User: A phenylalanine sits amid the helices that form this site on a lytic transglycosylase domain-containing protein from Acetobacteraceae. How does the minibinder meet it?

Target: MSIPYLACMLTVSTAFGLPPRVLPAIQAVEGGKPGMESVNKNDSKDLGVMQINTLWVPVFSAKIGMKPEEIYKNLVEKPCFNIAIAGAIMKIYIDEAKGDIIKAIGYYHSHTPALSAQYQLRVARAAARLFAAIAPASSPSPSPSPSPSSSPAMVAAR

Starting binder: DDDDDDFFGLSREERRFIRKLARAFGLKIPFRYFDRKLRGYSVEEKLLFGVFQYEVKNQGKSFRDLLRNEDDFDEEERRLLRRFAREFDDDDDD

Expert: Binder Leu21, Phe25 and Leu27 gather around that residue, target Phe16, while the binder's third helix lies near target Pro20. All structures and binding effects here are computed predictions, not laboratory measurements.

User: What happens in a round that mutates binder lysine 20 to leucine and phenylalanine 25 to isoleucine?

Expert: Predicted binding is greatly reduced. Lys20 only grazes target Ile64, but Phe25 nestles among target Phe16, Phe60, Ala88 and Ile92. Losing that ring may be costly, though the mutant cannot be placed reliably and neither mutation is isolated.

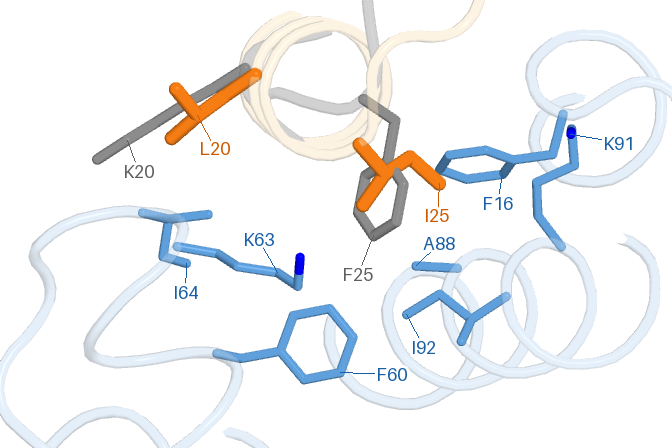
Lysine 20 to leucine and phenylalanine 25 to isoleucine near target Phe16, Phe60 and Ile64, with old side chains gray, new ones orange and target residues blue. Only one of the repeated predictions is pictured each time, with dashes for its possible hydrogen bonds; the text goes by what most predictions agree on, which may be fewer bonds.

User: And phenylalanine 25 to aspartate alone?

Expert: The predicted effect is negative. Asp25 forms a salt bridge with target Lys63 but gives up the ring's hydrophobic contacts. A short, charged side chain probably suits this greasy pocket poorly.

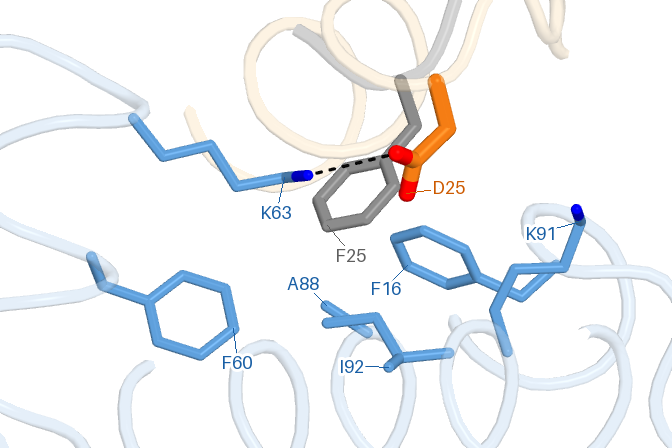
Phenylalanine 25 to aspartate near target Phe16, Phe60 and Lys63.

User: What about alanine 24 to leucine with glycine 50 to serine?

Expert: The pair is predicted to be harmless. Leu24 keeps the contact with target Lys63 and adds Ile64, and Ser50 settles against target Pro20, which glycine only brushes. With no net gain, the starting design stays.

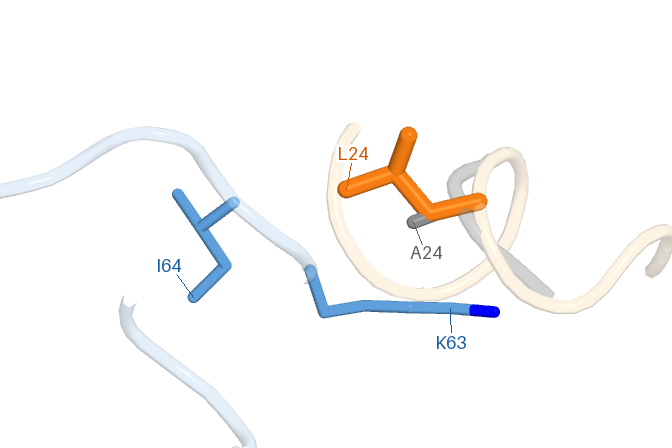
Alanine 24 to leucine beside target Lys63 and Ile64.

User: Lysine 37 to arginine?

Expert: Predicted binding is unchanged. Neither positively charged side chain makes lasting contact with the target from this spot in the second helix.

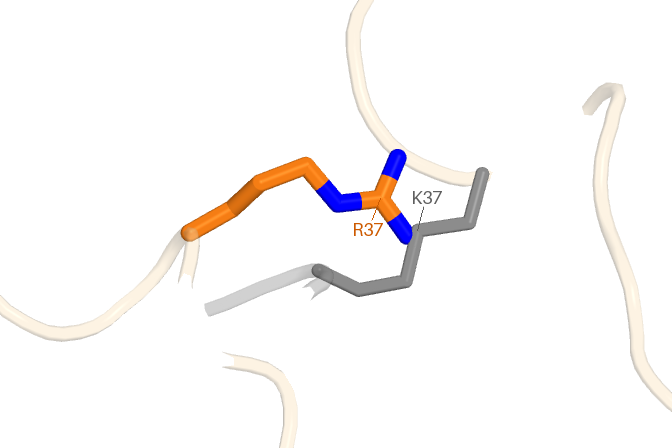
Lysine 37 to arginine, with the old binder overlaid on the new pose.

User: How does leucine 10 to tryptophan fare?

Expert: It is expected to give a weaker binder. This loop position still touches target Ala7, Cys8 and Thr11 and adds Cys80, but binder Ile18 loses target Thr11. The bulky ring may unsettle its neighbours.

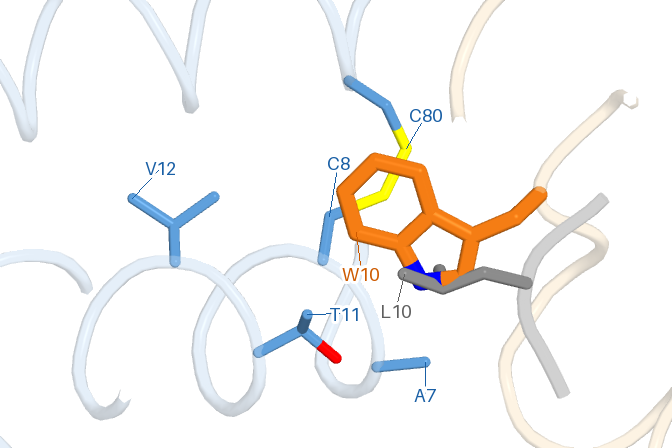
Leucine 10 to tryptophan near target Ala7, Cys8, Thr11 and Cys80.

User: Phenylalanine 34 to threonine with glutamate 44 to tryptophan?

Expert: The predicted effect is neutral. Position 34 lets go of target Thr14, while position 44, previously free, reaches target Phe131 and Ile134. The loss and gain may cancel.

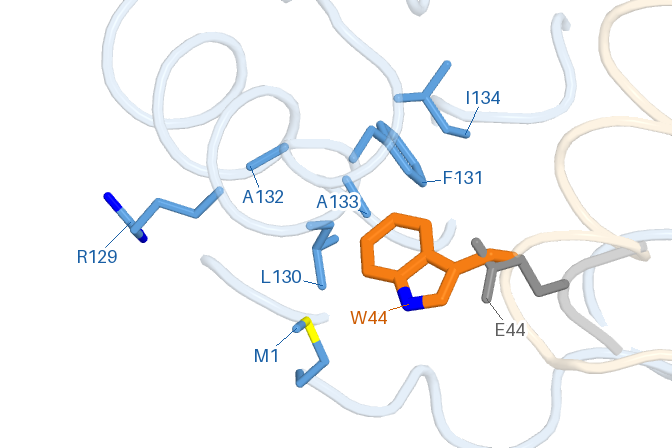
Glutamate 44 to tryptophan near target Phe131 and Ile134, with the old binder overlaid on the new pose.

User: What of glutamate 14 to arginine with phenylalanine 25 to tryptophan?

Expert: This round is predicted to be very harmful. Originally Glu14 rests on target Cys80 and Phe25 fills the pocket by target Phe16; the mutant finds no dependable placement. Tryptophan may be too large, but the charge reversal could also be responsible.

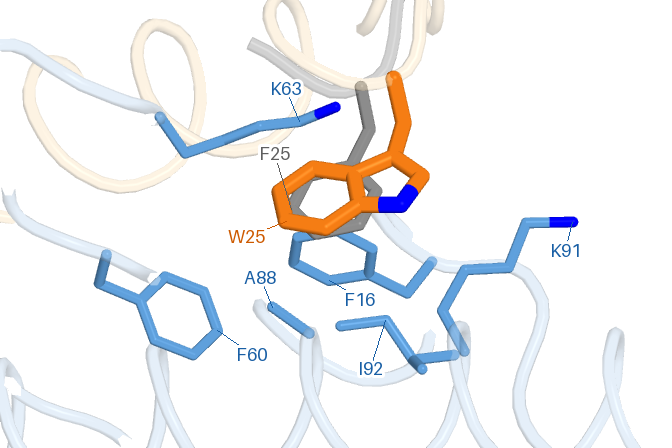
Phenylalanine 25 to tryptophan among target Phe16, Phe60 and Ile92.

User: Phenylalanine 49 to tryptophan?

Expert: Predicted binding is improved, making this the best design so far. Phe49, in the third helix, has no stable target contact, and Trp49 only skims target Thr14. Binder Lys20 also settles onto target Ile64, but these small changes do not clearly explain the gain.

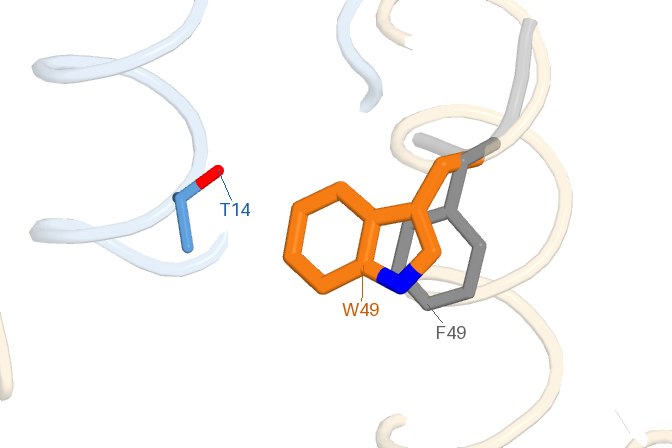
Phenylalanine 49 to tryptophan near target Thr14.

User: With Trp49 carried forward, what does leucine 48 to arginine do?

Expert: It leaves predicted binding about the same and is not kept. Leu48 has no steady partner in this design. Arg48 leans on target Ile134, but binder Glu44 loses that same contact, suggesting an even trade.

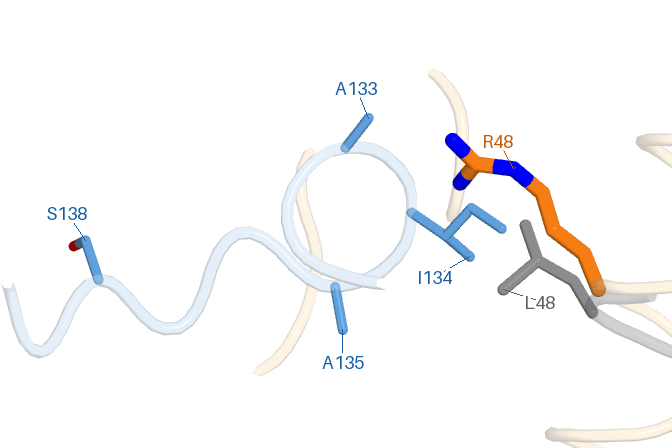
Leucine 48 to arginine near target Ala133 and Ile134.

User: Aspartate 72 to threonine?

Expert: The mutation is predicted to be harmless, without benefit. Asp72, in a loop, lightly brushes target Ala137 and Ser139, and Thr72 holds nothing steadily, so probably little is at stake.

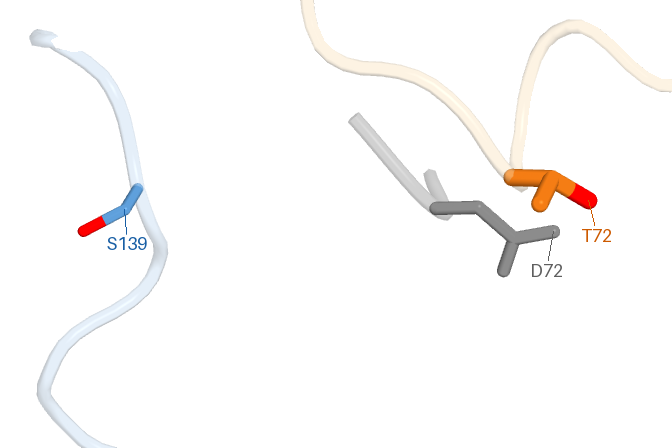
Aspartate 72 to threonine near target Ser139.

User: How about leucine 47 to tyrosine with glycine 50 to serine?

Expert: The predicted effect is positive, and both join the best design so far. Leu47 touches target Phe131 and Ile134. In a shifted pose, Tyr47 lies among target Ile3, Leu6, Met9, Leu10, Pro20, Pro24 and Phe131, and hydrogen-bonds to the backbone of Pro20. Ser50 also presses closer to that proline than glycine does.

Tyrosine offers a ring for the hydrophobic walls and a hydroxyl for the backbone. It is the likelier contributor, since Ser50 brings no gain in its earlier pairing, but neither is tested alone.

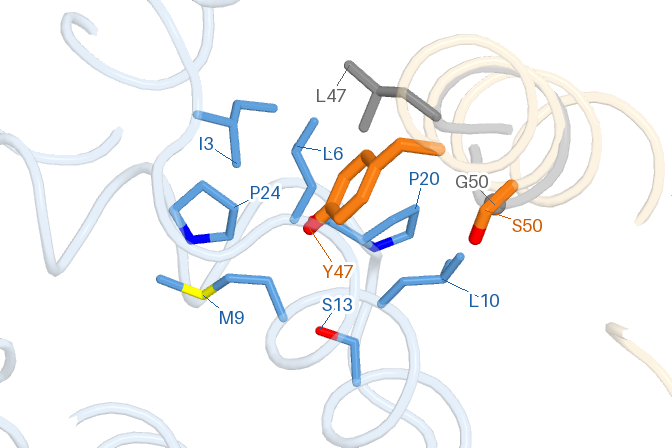
Leucine 47 to tyrosine and glycine 50 to serine near target Leu6, Met9, Leu10 and Pro20.

User: From there, phenylalanine 25 to methionine with tyrosine 47 to tryptophan?

Expert: Predicted binding is essentially unchanged, so Phe25 and Tyr47 stay. Met25 retains most of its pocket but loses target Phe60. Trp47 keeps the hydrogen bond and meets a narrower set of target residues, Leu6, Leu10 and Arg21. Flexible methionine and another aromatic hydrogen-bond donor seem to preserve the essential chemistry.

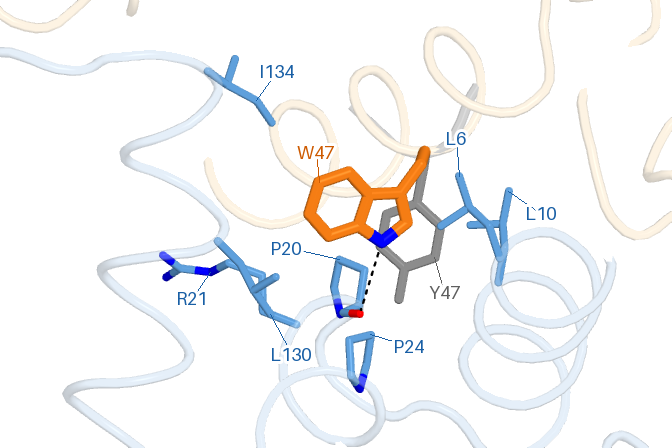
Tyrosine 47 to tryptophan near target Leu6, Leu10, Pro20 and Arg21.

User: Glutamate 55 to aspartate with serine 62 to threonine?

Expert: This is expected to be a stronger binder, and both mutations are carried forward. Glu55 has no consistent partner, whereas Asp55 forms a salt bridge with target Arg21, perhaps because the shorter side chain positions its charge better. Loop position 62 makes no lasting contact either way, though its contribution cannot be excluded.

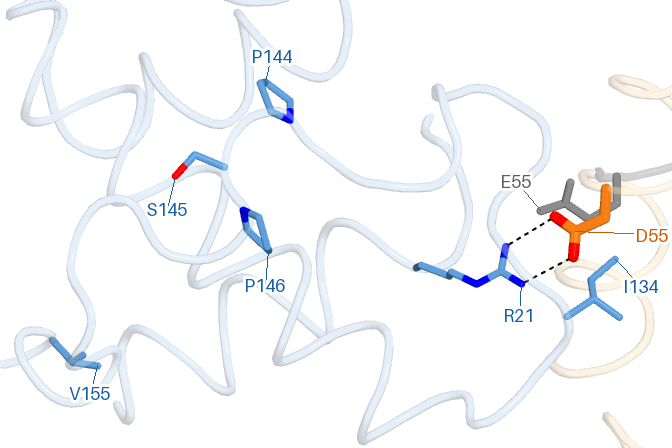
Glutamate 55 to aspartate near target Arg21.

User: What comes of alanine 24 to leucine with lysine 46 to phenylalanine?

Expert: Predicted binding is reduced. Leu24 adds target Ile64, and Phe46 rests on target Leu10, which lysine hardly reaches. However, binder Phe17 loses target Met66 and Ile85, and binder Tyr47 loses target Ile3. The added bulk may loosen existing packing.

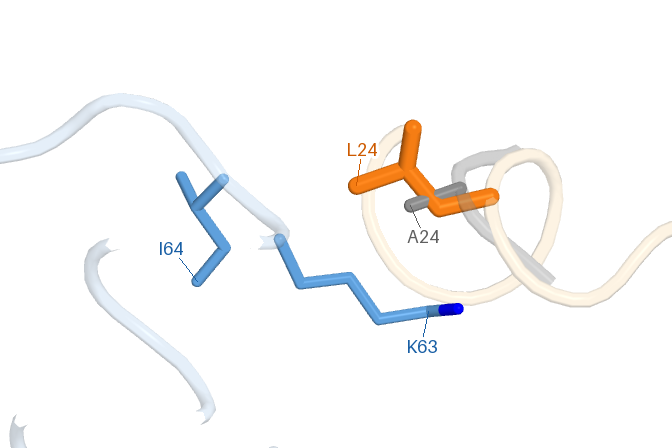
Alanine 24 to leucine beside target Lys63 and Ile64.

User: Phenylalanine 73 to leucine?

Expert: The predicted effect is neutral. This loop residue trades target Ile134 for neighbouring Ala133, and either hydrophobic side chain seems adequate.

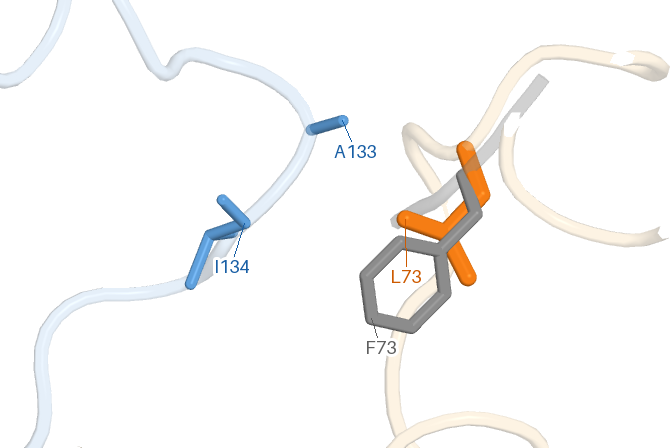
Phenylalanine 73 to leucine near target Ala133 and Ile134.

User: And alanine 24 to leucine with phenylalanine 34 to tryptophan?

Expert: Together they are predicted to be harmless. Leu24 again adds target Ile64, while position 34 loses target Thr14. This points toward Phe46 as the likelier liability in the earlier round.

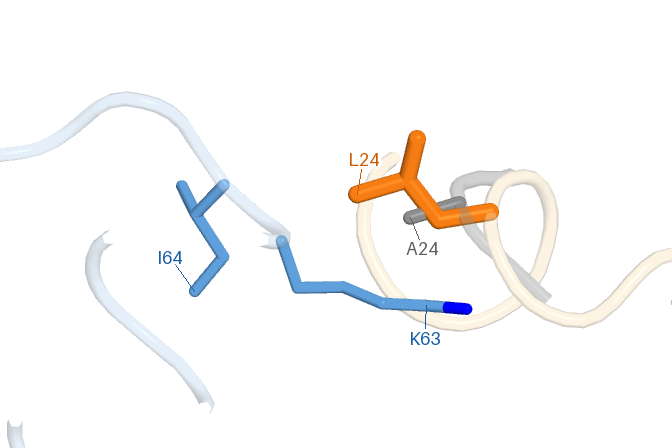
Alanine 24 to leucine with target Lys63 and Ile64.

User: Phenylalanine 34 to tryptophan with glutamate 70 to arginine?

Expert: Predicted binding stays level. Trp34 touches target Thr14 as phenylalanine does. Unlike the unengaged Glu70, Arg70 hydrogen-bonds to the backbone of target Ile134, but binder Ser50 loses target Pro20, possibly offsetting it.

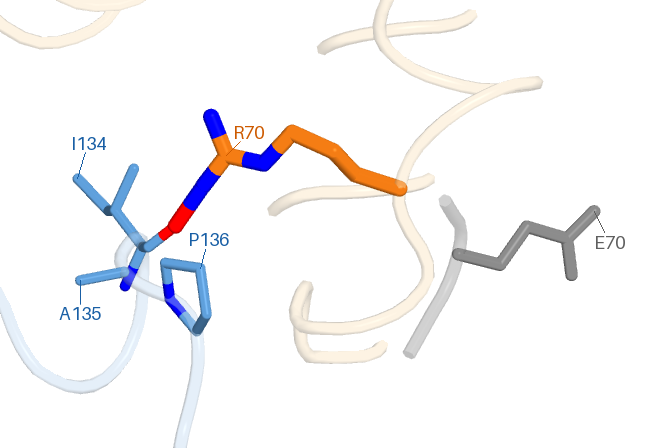
Glutamate 70 to arginine near target Ile134, with the old binder overlaid on the new pose.

User: Which design is best overall?

Expert: It is the one carrying Tyr47, Trp49, Ser50, Asp55 and Thr62. It is expected to be a much stronger binder than the start, and its interface is predicted with confidence.

Final binder: DDDDDDFFGLSREERRFIRKLARAFGLKIPFRYFDRKLRGYSVEEKYLWSVFQYDVKNQGKTFRDLLRNEDDFDEEERRLLRRFAREFDDDDDD

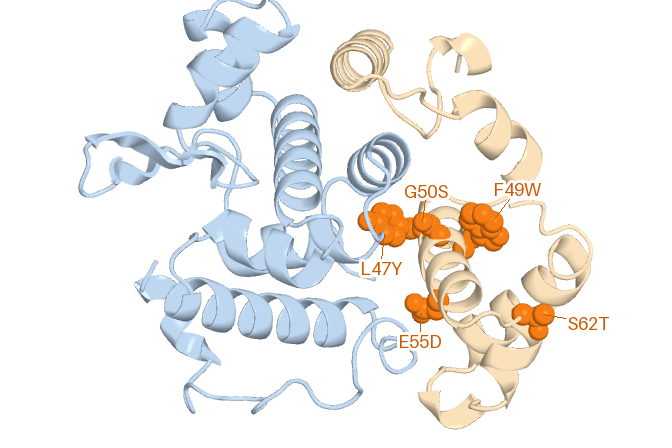
The final complex, with the target pale blue, the binder pale orange and mutated side chains as orange spheres.

User: So what does this target want from a binder?

Expert: The predictions favor hydrophobic packing in two areas. On the binder's first helix, Phe17, Leu21 and Phe25 cover the surface around target Phe16, Phe60 and Ile85. Position 25 suits phenylalanine, with methionine tolerated in one pairing. On the third helix, position 47 appears to suit an aromatic side chain that can hydrogen-bond to the backbone of target Pro20. Tryptophan at 49 is also favored, as is Asp55 facing target Arg21, though that is seen only alongside Thr62.

The predictions argue against aspartate at binder position 25 and tryptophan at 10. Paired mutations also cast doubt on isoleucine or tryptophan at 25 and phenylalanine at 46. Extra contacts from binder positions 24, 44, 48 and 70 bring no predicted gain in the variants tried, so a new contact needs weighing against those lost elsewhere.